User: The target is an ester cyclase from Nitrolancea hollandica Lb: MSVEANMAIIQRRYQDLNRHDLDAAMTLLAPNFVFYAPGATEVTDASGWRRFFTMYYRAFPDLRFIEDQAFASGNNVALRWTAHGTQLNEFLSVPPTGKQITTLGIALFHIEGDKIAAEWLEFDQLGLVQQLGVILVRGRLASS

The starting nanobody is: EVQLVESGGGLVQAGGSLRLSCVASGINISSSQLAWYRQPPGNERDWVATIAGDLTAYADSVKGRFTVSRDNAKNTLYLQMNSLEPEDTATYYCWDYDNEIWGQGTLVTVSS

In silico complex, binder last:
């Protein structure tokens, strides 16, 4: 689709995420959708994408994205974003801390028709966990 | 069987207040993570507020006006809504994160 139409799909994606409506957000995913989660060496699919975001919303129920800067060329959209949240529940074996986090990230989207066919998502997960007051040491989390 | 039943919705004038209730059965509300969501007419569902243990979080659009709380003896979640605006008009739902269960909803209409 046009650059403008592809950008609108991504704007709708983040509107759905900021309403915490994963059912609505999943309607934008193509049947052949592939998801490259942060730090993953293997792809997953729409159900893996749903599990990923479910884990984050459970831990950070006020999770909110700001679309900082978007670039589009052909059927690809790149987005630099900022996320804010407060840890109200367990996250990666870290007990609830009540701490606020801010993290920056980048997502790349490939659009086919009017659907998202692929998403590459990256952000500093270690930095996020460090904001919660812990440090990862040799594959274990430790309180700071 | 887990059930959530909302009540307390109605018609209220702008600037008014309303308290919603969500009575839970089949779960212990004191140990649950629960949320309020709302769906404006003809629009998508929005997150409003969450309570987990002693911690709460709110959507920016309702901060300072809405308060989520619970009464463990009544196994009931509350949403106190103050300084209501026409944009707060919606069907309000409670949500249980652990069981992924919605209530049936209660309609709030805020007239200008």
């Amino acid at each position: 689709m046009s650059v403008e139409a592809n950008m609108a799909i991504i704007q709708r994606r983040y509107q759905d995420l900021n309403r915490h409506d994963l059912d609505a957000a999943m309607t934008l995913l193509a049947p052949n959708f592939v998801f490259y989660a942060p730090g993953a060496t293997e792809v997953t699919d729409a159900s893996g994408w749903r599990r990923f975001f479910t884990m984050y919303y459970r831990a950070f129920p006020d999770l909110r994205f700001i679309e900082d800067q978007a670039f589009a060329s052909g059927n690809n959209v790149a987005l630099r974003w900022t996320a804010h949240g407060t840890q109200l529940n367990e996250f990666l074996s870290v007990p609830p801390t009540g701490k606020q986090i801010t993290t920056l990230g980048i997502a790349l989207f490939h659009i086919e028709g009017d659907k998202i066919a692929a998403e590459w998502l990256e952000f500093d997960q270690l930095g996020l966990v460090q904001q919660l007051g812990v440090i990862l040491v040799r594959g274990r989390l430790a309180s700071s | 069987e887990v059930q959530l039943v909302e009540s307390g919705g109605g018609l209220v004038q702008a600037g008014g207040s309303l308290r919603l209730s969500c009575v839970a059965s089949g779960i212990n509300i004191s140990s649950s993570q629960l949320a309020w969501y709302r769906q404006p007419p003809g629009n998508e569902r929005d997150w409003v507020a969450t309570i987990a243990g002693d911690l709460t979080a709110y959507a920016d659009s309702v901060k300072g006006r809405f308060t989520v709380s619970r009464d463990n003896a009544k196994n009931t979640l509350y949403l106190q809504m103050n300084s209501l605006e026409p944009e707060d008009t919606a069907t309000y739902y409670c949500w249980d994160y652990d069981n992924e269960i919605w209530g049936q909803g209660t309609l709030v209409t805020v007239s200008s």

Where do they meet?

Advisor: Numbering each chain sequentially, the nanobody's framework residues Y37 and E44 to W47 lie against the target's R19 to D23, with W47 also reaching P61 and D62. CDR2 covers target P61, D62, L88 and G98, while binder Q33, Y97 and D98 gather around target R58. All structures and outcomes here are computed predictions, untested by experiment.

User: Is the nanobody a worse binder after T56W?

Advisor: Yes, it is predicted to bind worse. T56, in CDR2, only grazes target L88, and the tryptophan variant has no reliable pose. The large ring may be hard to accommodate there.

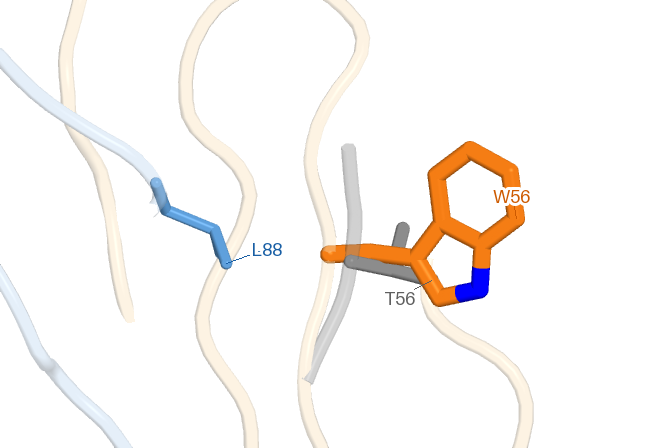
T56W near target L88, overlaid on the earlier pose, with the old side chain gray, the new one orange and the target blue. Dashes in these pictures mark polar contacts in a single prediction; some don't hold up in repeat predictions, and the text doesn't count them.

User: Is the Q33E variant worse at binding than the incumbent, our best design so far?

Advisor: Yes, it is predicted to be worse. Q33, in CDR1, hydrogen-bonds to the backbone of target R58 and to N89. Glutamate keeps the shape but cannot donate a hydrogen bond, which may be why no convincing complex emerges.

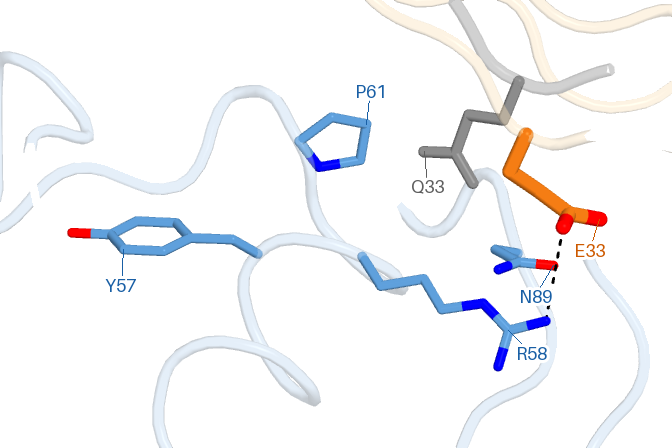
Q33E with target Y57, R58, P61 and N89.

User: Does D98N improve binding, or is it a liability?

Advisor: It's a predicted liability. D98, in CDR3, forms a salt bridge with target R58. Asparagine is similar in size but neutral, and the pose becomes uncertain, suggesting that the charge matters.

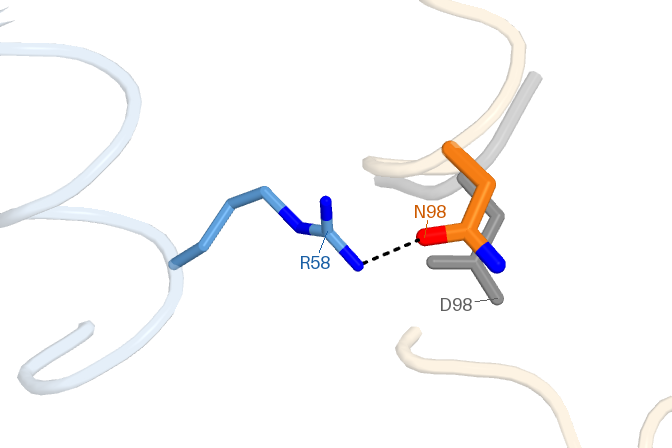
D98N beside target R58.

User: Is binding worse after T56F with Y97E?

Advisor: Yes, predicted binding is worse. The pair adds bulk beside target L88 and replaces the CDR3 ring resting on target R58 with an acid. No dependable pose results, and either change could be responsible.

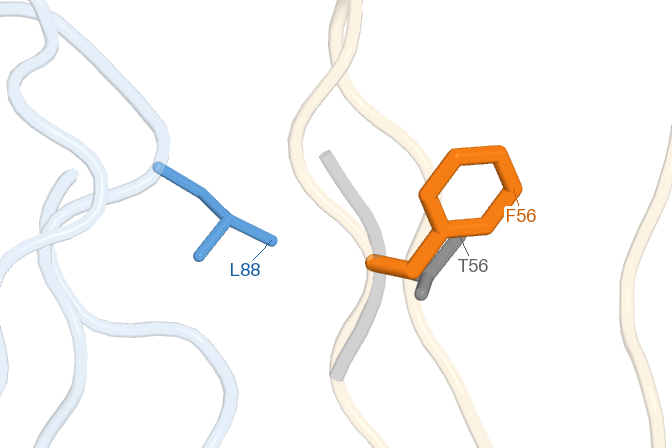
T56F near target L88, overlaid on the earlier pose.

User: Is the variant with Q33T, T50L and T56V worse than the incumbent?

Advisor: Yes, it is modelled as worse, with no clear placement. Threonine may be too short for Q33's hydrogen bonds, leucine adds bulk against target P61, and valine removes a hydroxyl near target L88. Their effects can't be separated.

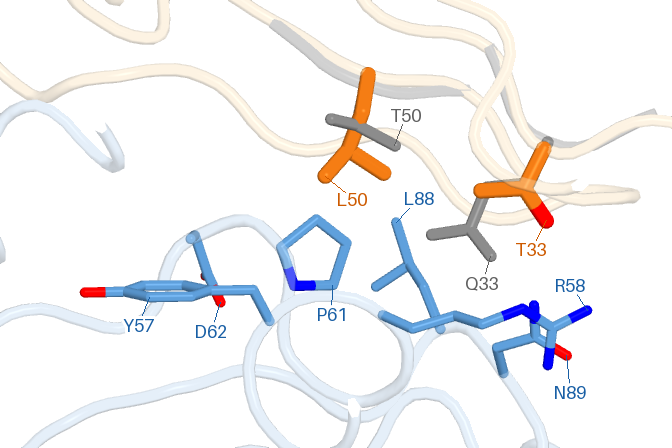
Q33T and T50L overlaid on the earlier pose, with target R58, P61 and N89.

User: Do T50S, L55F and Y97I together help or hurt?

Advisor: They improve predicted binding, and this becomes the incumbent. S50 keeps the contact with target P61. F55 adds target P96 to leucine's contacts with L88 and G98, and I97 reaches target T54 and Y57 as well as R58. Binder E100 gains a salt bridge to target R50, while Q33 stops packing against target N89 and A52 against L88. Broader nonpolar contact may explain the gain, but no single change can claim it.

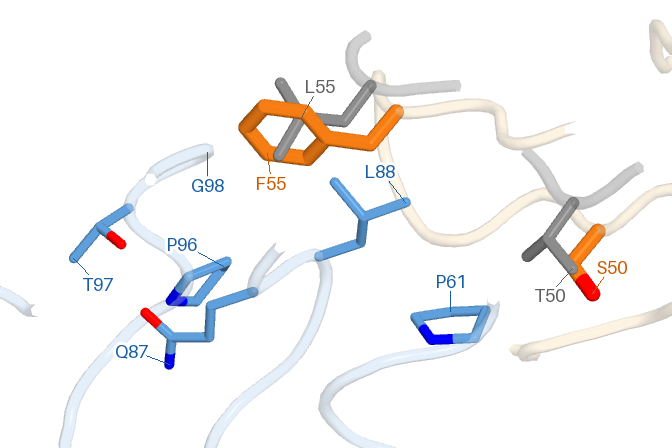
L55F and T50S with target P61, L88, P96 and G98.

User: Does it bind worse after F55L and I97Y?

Advisor: Yes, far worse in the prediction, with no trustworthy pose. These reversions remove the side chains that reached target P96, T54 and Y57. Only S50 still differs from the start, so serine alone seems not to account for the earlier gain.

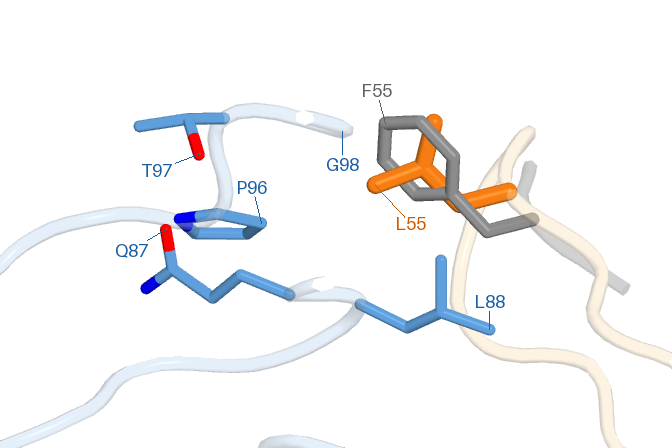
F55L with target L88, P96 and G98.

User: Is the variant with T56N and D98S worse than the incumbent?

Advisor: Yes, it is expected to be much worse, and its position is unresolved. Serine cannot form D98's salt bridge with target R58, which fits the D98N result, though asparagine near target L88 may contribute.

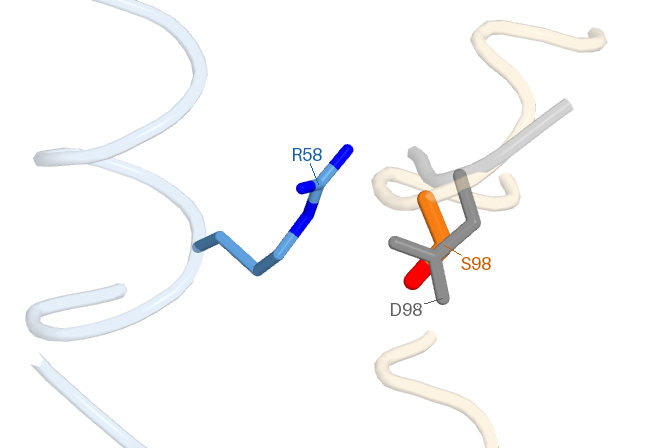
D98S beside target R58.

User: Is I97Y alone an improvement or a liability?

Advisor: It's a large predicted liability. I97 sits against target T54, Y57 and R58, and with tyrosine the complex is no longer well defined. In this design, the compact branched side chain appears to fit that helix surface better.

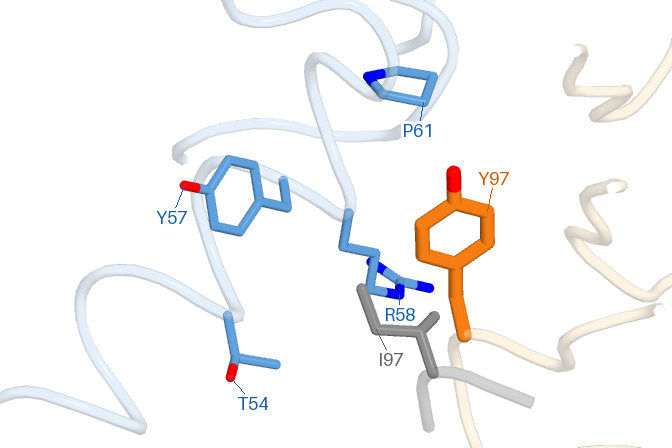
I97Y with target T54, Y57, R58 and P61.

User: Is the binder worse after W95Y and E100Q?

Advisor: Yes, it is predicted to bind far worse. Both CDR3 residues face target R50, W95 brushing it and E100 forming a salt bridge. The variant has a smaller ring, no charge for that bridge and no settled pose. Either change could matter.

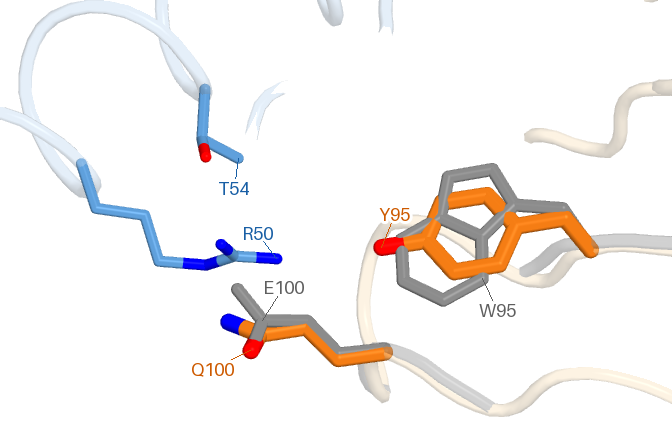
E100Q and W95Y overlaid on the earlier pose, with target R50 and T54.

User: Is the variant with Q33R, I97M and D98E worse?

Advisor: Yes, it is computed to be worse, without a credible pose. All three positions touch target R58. Arginine brings a like charge, methionine loses isoleucine's branching, and glutamate keeps the acid but lengthens it. Any of these could disturb the fit.

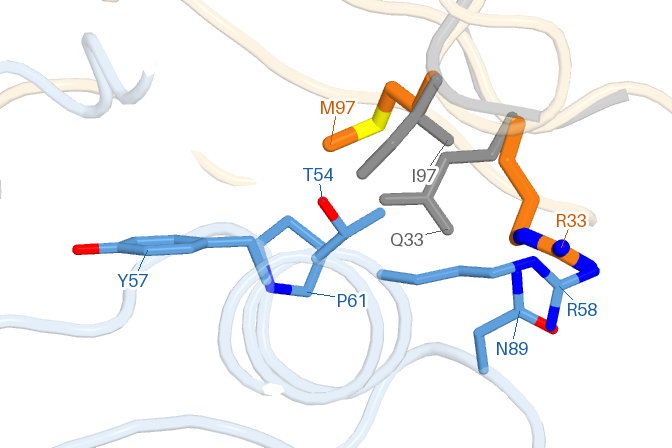
Q33R and I97M overlaid on the earlier pose, with target T54, Y57, R58 and N89.

User: Do Q33G and E100T improve binding, or are they a liability?

Advisor: They're a large predicted liability. Glycine has no side chain to bond with target R58 and N89, and threonine cannot form the salt bridge with target R50. The pose is uncertain, and the blame can't be divided.

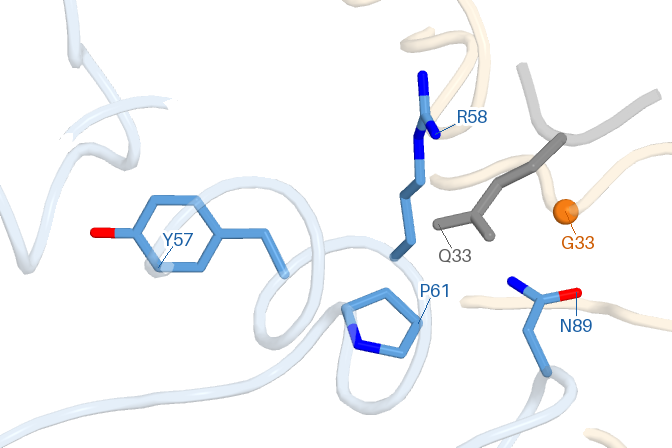
Q33G with target Y57, R58, P61 and N89.

User: Is the nanobody a worse binder after F55R?

Advisor: No, it is predicted to bind far better and becomes the incumbent. R55 keeps phenylalanine's contacts with target L88 and P96 but loses G98. Arginine's long stem can lie against nonpolar residues while its charged tip stays in water, but the contacts don't explain so large a gain.

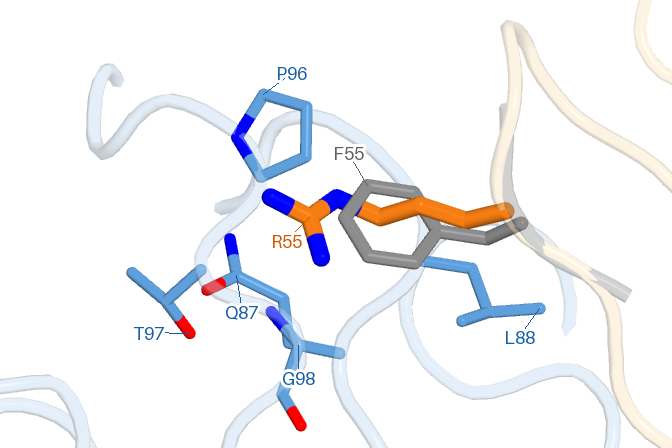
F55R with target L88, P96 and G98.

User: Is the variant with A57T and D98P worse than the incumbent?

Advisor: Yes, it is modelled as far worse, with no reliable placement. Threonine enlarges the CDR2 residue touching target D62. Proline removes the salt bridge to target R58 and constrains CDR3, making it a plausible cause, though it isn't tested alone.

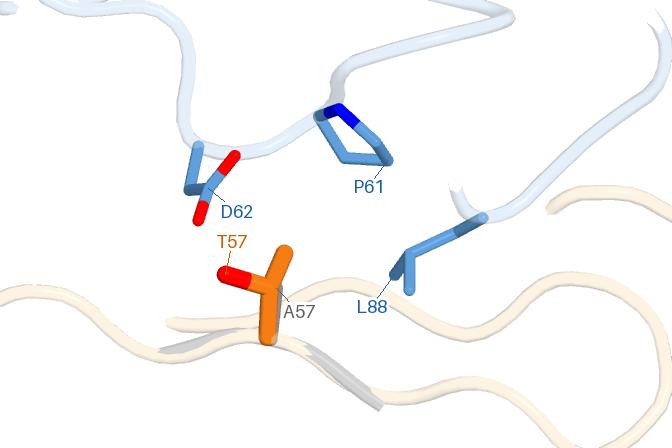
A57T overlaid on the earlier pose, with target P61, D62 and L88.

User: Do Q33Y and R55V help binding or harm it?

Advisor: They harm predicted binding greatly, leaving the pose in doubt. A bulky ring replaces the amide bonded to target R58 and N89, and a short valine replaces the arginine lying along target L88 and P96. Both could contribute.

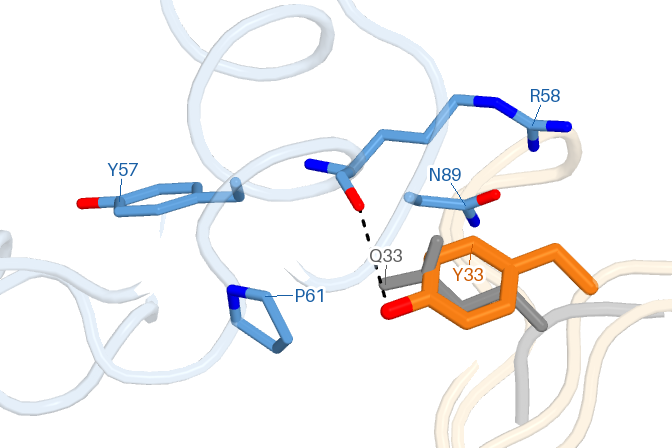
Q33Y with target Y57, R58, P61 and N89.

User: Is binding worse after A57V with I97Y?

Advisor: No, it is predicted to be better, making this the incumbent. Binder A57 touches only target D62, whereas V57 also reaches P61, T86 and L88. Y97 gives up target T54 and Y57, keeps R58 and adds P61. Binder Q33 and A52 again nestle against target N89 and L88, respectively. Since I97Y alone hurts an earlier design, its effect seems to depend on context, here R55 and V57. Valine may fill spare room, but its effect isn't isolated.

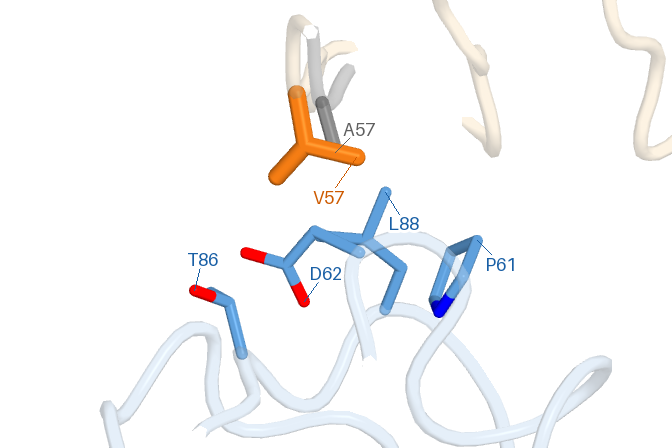
A57V with target P61, D62, T86 and L88.

User: Which design is best overall, and what does this target want?

Advisor: The best is that last variant, carrying T50S, L55R and A57V relative to the start: EVQLVESGGGLVQAGGSLRLSCVASGINISSSQLAWYRQPPGNERDWVASIAGDRTVYADSVKGRFTVSRDNAKNTLYLQMNSLEPEDTATYYCWDYDNEIWGQGTLVTVSS

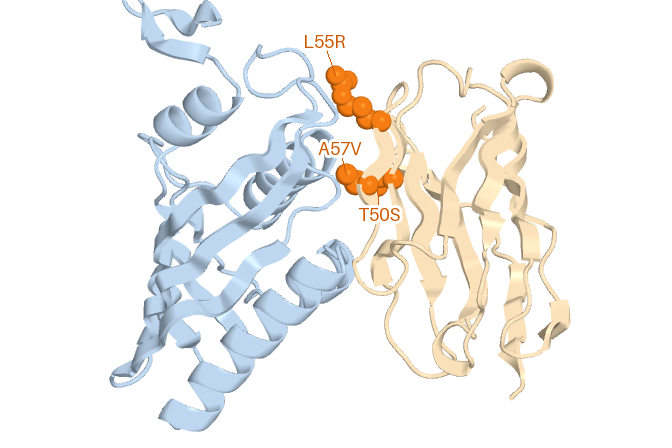
The final complex, target pale blue and binder pale orange, with side chains that differ from the start as orange spheres.

It is predicted to bind far better than the start, with a confidently modelled interface.

Around target R58, the predictions favor glutamine at binder position 33 for hydrogen bonding and aspartate at 98 for a salt bridge. Position 97 takes isoleucine or tyrosine, depending on the rest of the design. In CDR2, they favor a small residue at 50 against target P61, a long arginine at 55 along L88, and a compact valine at 57 among P61, D62, T86 and L88.

The framework also carries the interface, though no variant tests it. Binder Y37 and W47 contact target H20, W47 bonds to the backbone of R19, and E44 and R45 pair with target R12 and D23. The salt bridge from binder E100 is absent in the final model, so it may be dispensable.

The predictions argue against replacing binder Q33, removing the charge of D98 or adding bulk at T56. Every variant altering those positions fares worse, although only Q33E, D98N and T56W are tested alone.